User: The target is a chitin-binding type-2 domain-containing protein from Tetranychidae.

Target sequence: MKYSYIFFAVIIAVVCARSVREKRQAEAYTLPDGIEFILNAPLVTKFRCEAAGYYADIDNNCQLFHICDVSTNPRGVSEIRQYTFACGNQTIFNQLTMTCSTPEESIPCDLAPQFYSFNTKIGLEKTPFHTDEELANAAQYVPARAKLLKN

Starting minibinder: QKKKLLKEFMKFIKEAAENGDYDEELVEKFANQLEKETGSKLMKLFFKNLVYKVPDGYSLEQAEKDLKKLLGI

Co-folded model of the target and the binder:
């Protein structure tokens, strides 16, 4: 009787914890009505936050982006929260600028991981977000800028 | 409280989009208020980006939903 009661309580606790994590994940992907008309393909919900920052969603062709917010709860335990957003119609998240832009003014979606380190710049005051060298190196990847370089 | 702050954010965003003239000091002021309420520098940047999305066709209704999401209301 005693062991049967404890075993049942453990199973219930595990099921409840799993259900809470799935609910929090689903809440991150609360997206605008009509998202199916904006996305080029069916929604993929594979992304999970691993570090603080802004991240283009490559699996959704950068038509979504994520904000991963890291905080410490009152018990001193680090928590990470995922906030997922859609870019406006006909725009993608540009990891170079941390904004949604037209594809012509953005780095290619598949190159976004090369610019994840720019998240360390967020919140720095009294400094330009990009150095001249960083912009010059990135220009070859931005279609609108690359055209000017060839001319 | 958070609901009052949301109304102030939405009033500012709407007026800025209608006038087409963005006062950088006011944008910074409201962005700092969102950072204060969320405890996050990432949300300060979100507010600044959101202000400029609306005149490019991002709906005010969706902007309000986004801010509710960040404020937890």
């Amino acid at each position: 009787m005693k062991y049967s009661y404890i075993f049942f309580a453990v199973i219930i606790a595990v099921v409840c914890a799993r259900s809470v994590r799935e609910k929090r994940q689903a809440e991150a992907y609360t997206l605008p009505d009509g998202i199916e008309f904006i996305l080029n393909a069916p929604l993929v919900t594979k992304f999970r936050c691993e570090a603080a920052g802004y991240y283009a969603d490559i699996d959704n062709n950068c038509q979504l982006f994520h904000i991963c917010d890291v905080s410490t709860n009152p018990r001193g335990v680090s928590e990470i929260r995922q906030y997922t957003f859609a870019c406006g119609n006909q725009t993608i998240f540009n990891q170079l600028t941390m904004t949604c832009s037209t594809p012509e003014e953005s780095i290619p979606c598949d190159l976004a991981p090369q610019f994840y380190s720019f998240n360390t710049k967020i919140g720095l005051e009294k400094t330009p977000f990009h150095t001249d060298e960083e912009l010059a190196n990135a220009a070859q990847y931005v279609p609108a800028r690359a055209k000017l370089l060839k001319n | 409280q958070k609901k009052k702050l949301l109304k102030e954010f939405m009033k500012f965003i709407k007026e800025a989009a209608e006038n087409g003239d963005y006062d950088e000091e006011l944008v910074e002021k409201f962005a700092n208020q969102l950072e204060k309420e969320t405890g996050s520098k990432l949300m300060k940047l979100f507010f600044k980006n959101l202000v400029y999305k609306v005149p490019d066709g991002y709906s005010l209704e969706q902007a309000e939903k986004d801010l509710k999401k960040l404020l937890g209301i």

Expert: All structures and outcomes here come from computational prediction, not from experiment.

User: What does F46L/K65F do to the binder?

Expert: It is predicted to weaken binding. Binder L46 keeps the old contacts and adds target F65, while binder position 65, previously free, now lies against target T30, L31 and P32. These added contacts don't explain the loss, and the starting sequence remains the working design.

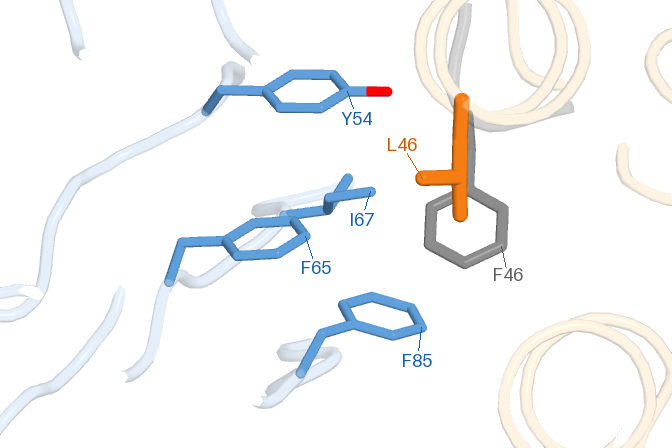
F46L is shown with the old side chain in gray, the new one in orange, and target Y54, F65, I67 and F85 in blue. Only one of the repeated predictions is pictured each time, with dashes for its possible hydrogen bonds; some don't hold up in repeat predictions, and the text doesn't count them.

User: What about L42W/K53N/Y58R?

Expert: The modelled interaction gets much weaker. Binder L42 nestles among target G53, Y54, I67 and I122; tryptophan leaves I67 for A52 and D69. The larger ring may fit poorly, though the other swaps, at positions with little contact, could share the blame.

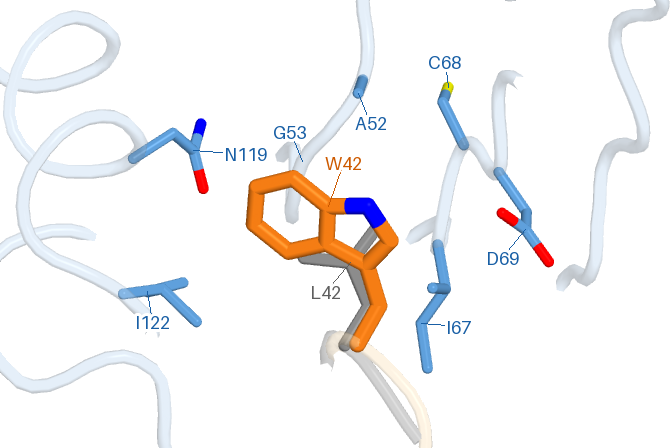
L42W is shown among target A52, G53, I67, D69 and I122.

User: And S40N/N49M/Y58V?

Expert: This variant is strongly disfavored by the calculation, which cannot place it reliably. Binder S40 originally hydrogen-bonds to target D69, and binder N49 to the backbone of target M98. Methionine lacks asparagine's amide, so lost polar anchoring is one plausible cause.

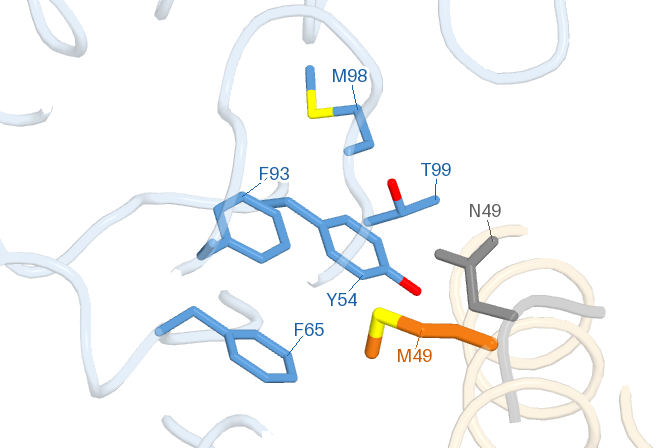
N49M appears near target Y54, M98 and T99.

User: How does F46M/L70K fare?

Expert: It is predicted to be highly deleterious, with no dependable bound arrangement. In the working design, binder F46 and L70 together cover target I67, Y83 and F85. Removing a ring and adding a charge probably suits this hydrophobic surface badly.

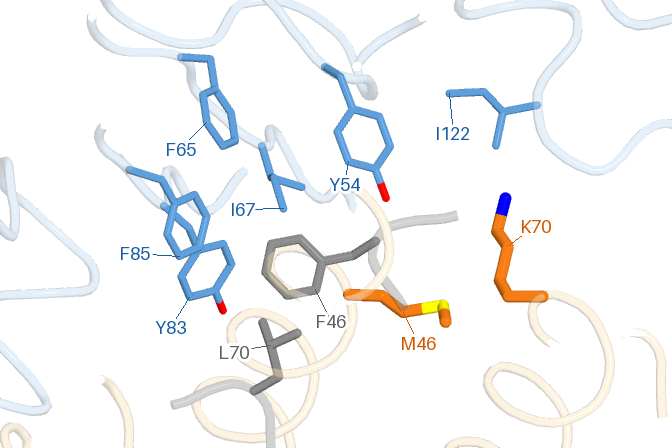
F46M/L70K is shown with target Y54, I67, Y83 and F85.

User: What happens with L42S/M43R?

Expert: Predicted binding weakens sharply, and the binder's placement is uncertain. Serine offers little to fill the site between target Y54 and I122, while arginine brings a charge where binder M43 rests on target D69 and Y83. Any attraction to D69 seems insufficient to compensate.

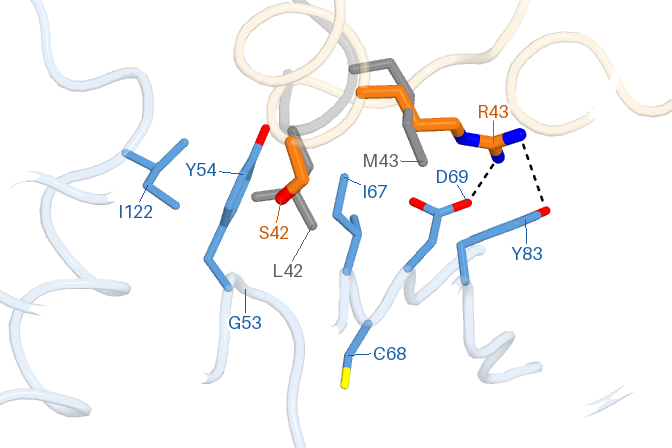
L42S/M43R is drawn beside target Y54, I67, D69, Y83 and I122.

User: What about L26D/Q62S?

Expert: The pair is predicted to be neutral and is not kept. Binder position 26 makes no lasting contact either way, and S62 touches target P32 as glutamine does, suggesting that this contact needs no long side chain.

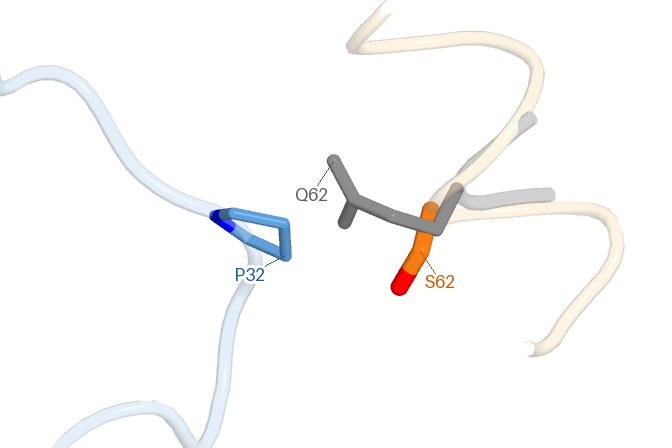
Q62S is shown beside target P32.

User: And M43F/Q62M?

Expert: The modelled interaction is essentially unchanged, so the working design stays. Binder F43 retains target D69 and Y83 and also reaches I67, while binder M62 still meets target P32. There appears to be room for a ring at 43.

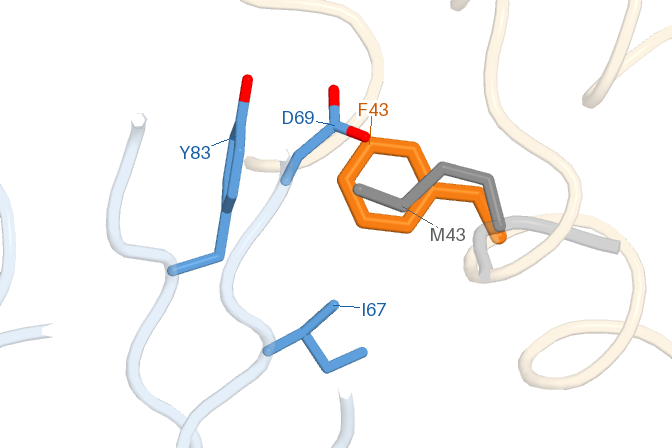
M43F is shown with target I67, D69 and Y83.

User: What does M43L/L45W do?

Expert: It is computed to be very unfavorable. Binder W45 extends beyond target Y54 and I122 to M98 and F129. Meanwhile binder L43 trades target D69 for I67, which binder L42 no longer touches. The swaps may disturb how this helix sits, despite the wider reach.

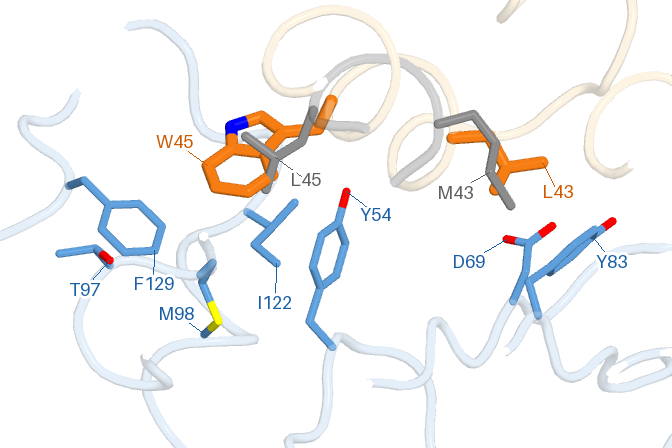
M43L/L45W appears with target Y54, Y83, M98, I122 and F129.

User: How about F46Y/Q62E/K69Y?

Expert: The calculation disfavors it. Binder positions 46 and 62 keep their partners. Binder K69 hydrogen-bonds to the backbone of target A28, T30 and T84, and tyrosine loses the T30 bond. Lysine's ammonium group may serve clustered carbonyls better than a hydroxyl can, although that swap is not isolated.

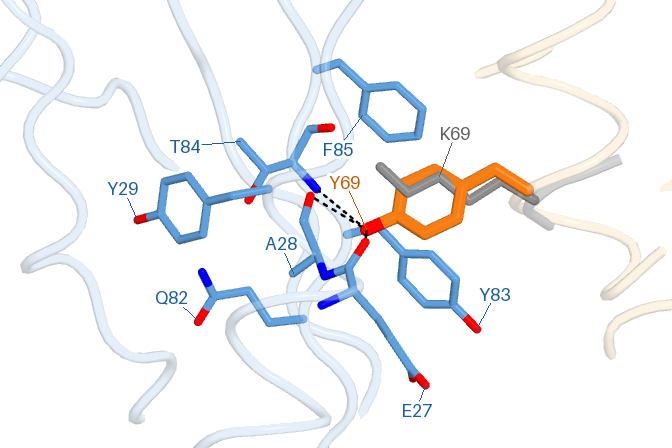
K69Y is drawn near target A28, Y83, T84 and F85.

User: What about M43F/K65F?

Expert: This variant is predicted to strengthen binding and becomes the working design. Binder F43 adds target I67, and binder F65 covers target T30, L31 and P32, where lysine has no stable contact. Binder Q62 shifts from target P32 to a hydrogen bond with the A86 backbone. Burying more nonpolar surface probably helps, but neither swap brings a gain with its earlier partner, so context seems to matter.

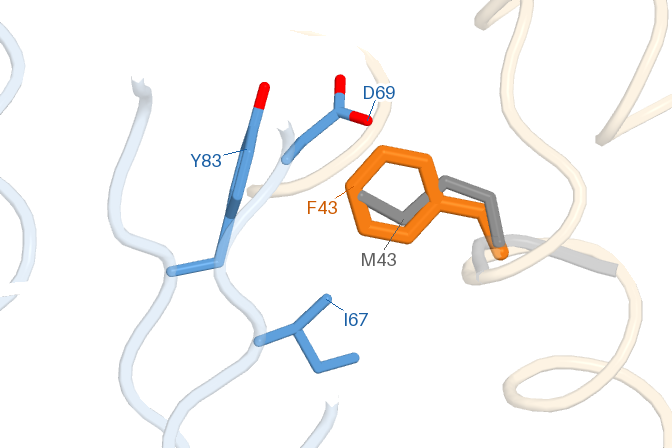
M43F appears beside target I67, D69 and Y83.

User: And F46N/N49Q/L70G?

Expert: The modelled interaction becomes far weaker. Binder Q49 preserves asparagine's contacts, but binder N46 loses target F65 and F85, and glycine at 70 gives up target Y83 and F85. Uncovering these aromatic residues is the likely cost.

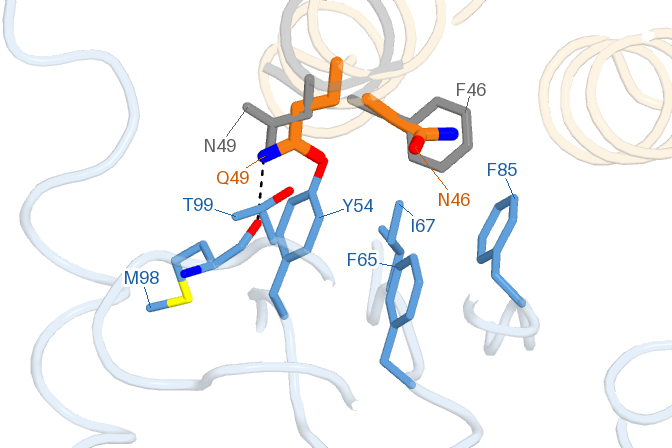
F46N/N49Q is shown with target F65, I67, F85, M98 and T99.

User: How does L45V/F65W fare?

Expert: It is predicted to be deleterious. The shorter binder V45 only grazes target Y54 and I122. Binder W65 covers the same patch as phenylalanine, but binder Q62 loses its bond to target A86. Either loss could contribute.

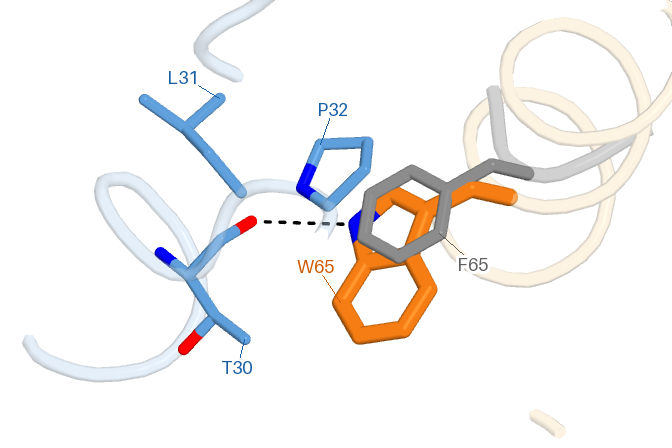
F65W is drawn with target T30, L31 and P32.

User: What does A16V/Y58R do?

Expert: It is computed to be favorable, and both swaps join the working design. Neither binder position contacts the target consistently before or after, so the contacts leave this gain unexplained.

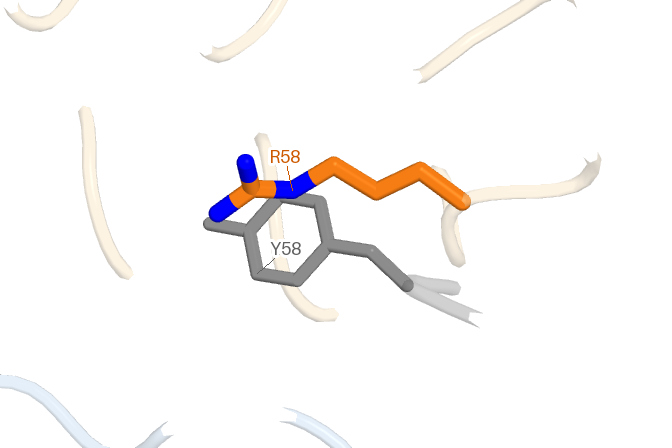
Y58R is shown with no target residue near enough to draw.

User: What about F65M/L70Y?

Expert: Predicted binding is about the same, and the swaps are not kept. Binder Y70 reaches past target Y83 and F85 to I67 and D69, hydrogen-bonding to the latter. However, binder M65 lets go of target T30, L31 and P32, and binder F43 loses its contacts. Y70 may compete with F43 for the same surface, with gains and losses cancelling.

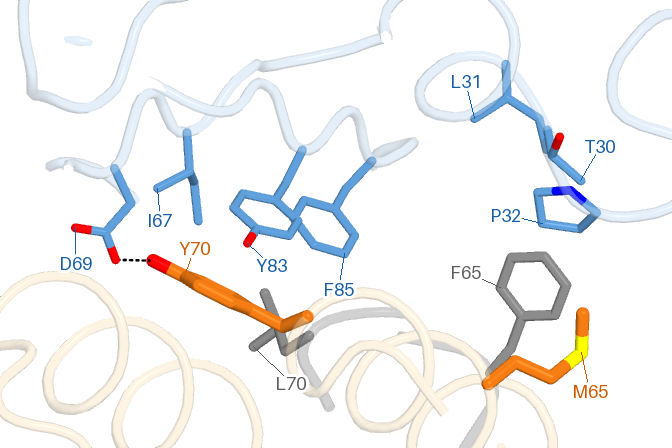
F65M/L70Y appears with target T30, L31, P32, I67, D69, Y83 and F85.

User: And F43N/F65Y?

Expert: The modelled interaction gets weaker. Binder N43 merely brushes target I67, where phenylalanine also covers D69 and Y83, and binder Y65 loses target T30. Both swaps add polarity where nonpolar packing seems preferred.

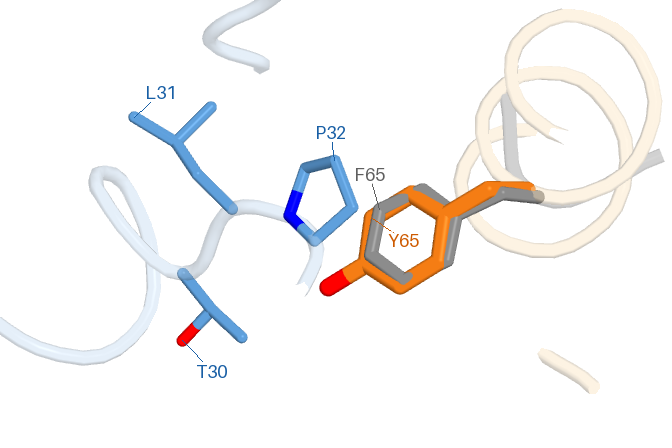
F65Y is shown beside target T30, L31 and P32.

User: How about L45M/K53E?

Expert: This variant is predicted to be neutral, leaving the working design as it is. Binder M45 adds target M98. Binder E53 rests on target T99 and C100 and hydrogen-bonds to the backbone of C100, which lysine hardly reaches. Binder G57 also gains backbone bonds to target G88 and T91, so extra contacts alone don't guarantee a benefit.

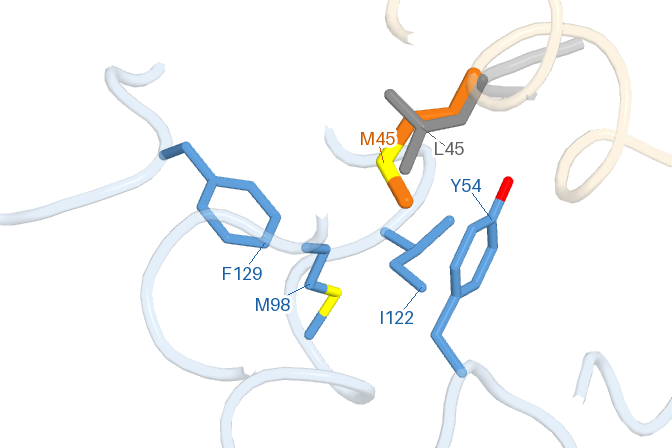
L45M is drawn among target Y54, M98, I122 and F129.

User: What happens with L45D/F46Y?

Expert: It is computed to be unfavorable. Binder Y46 keeps phenylalanine's partners, but binder D45 nearly loses target Y54 and I122. A short, charged side chain probably suits those hydrophobic neighbors poorly, though F46Y may contribute, since both variants containing it are disfavored.

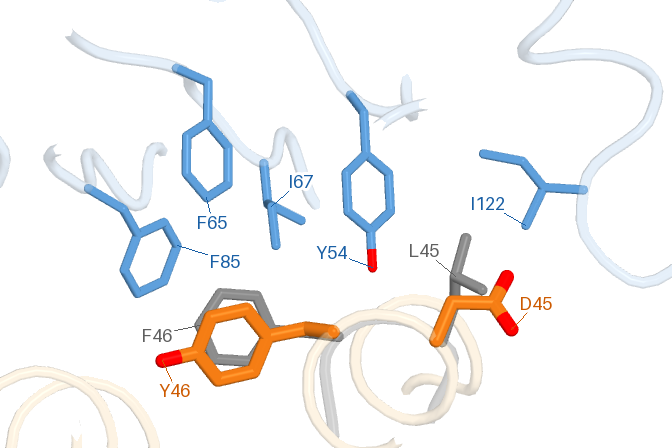
L45D/F46Y appears with target Y54, F65, I67, F85 and I122.

User: And K53E/K68R/L70I?

Expert: The calculation favors this variant, which becomes the working design. Binder E53 hydrogen-bonds to the backbone of target C100, and binder R58 now bonds to that of target A86. Binder I70 keeps target F85 but loses Y83, while position 68 stays out of contact. The new bonds may help, but K53E is neutral alongside L45M, so it cannot take sole credit.

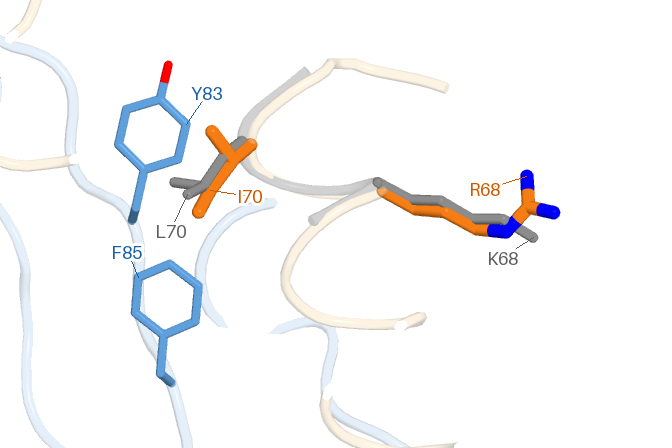
K68R/L70I is shown with target Y83 and F85.

User: What does L45M/P55A do?

Expert: The modelled interaction barely changes, and neither swap is kept. Binder M45 again adds target M98 to Y54 and I122, while binder position 55 stays off the target. Methionine seems an adequate substitute for leucine here.

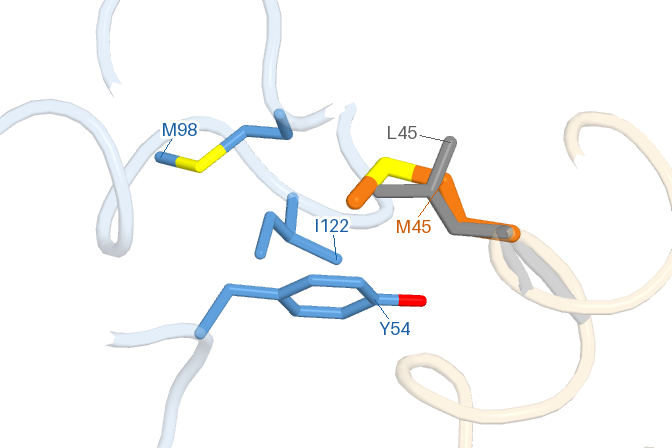
L45M appears beside target Y54, M98 and I122.

User: Which design comes out best overall?

Expert: The one carrying A16V/M43F/K53E/Y58R/K65F/K68R/L70I, which has a confidently modelled interface and is predicted to bind much more strongly than the start.

Final sequence: QKKKLLKEFMKFIKEVAENGDYDEELVEKFANQLEKETGSKLFKLFFKNLVYEVPDGRSLEQAEFDLRKILGI

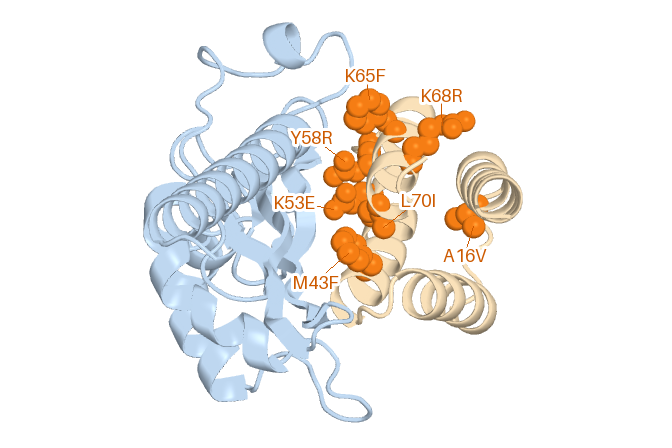
The whole complex shows the target in pale blue and the binder in pale orange, with side chains that differ from the start as orange spheres.

User: What does this target want from a binder?

Expert: The predictions favor a hydrophobic center of well-fitted side chains: binder L42 and leucine or methionine at 45 against target Y54 and I122, binder F46 against target F65, I67 and F85, and leucine or isoleucine at binder 70 on target F85. Paired phenylalanines at binder 43 and 65 extend this surface over target I67 and Y83 and the T30 to P32 loop.

Around that center, they favor hydrogen bonds, mostly to the target backbone: binder N49 to target M98, E53 to target C100, R58 and Q62 to target A86, and K69 to target A28, T30 and T84. Binder S40 also bonds to target D69.

The calculation disfavors variants with tryptophan at binder 42 or 45, small or charged residues in the center, or replacements for F46. Because every variant combines swaps, these preferences for single positions remain inferences.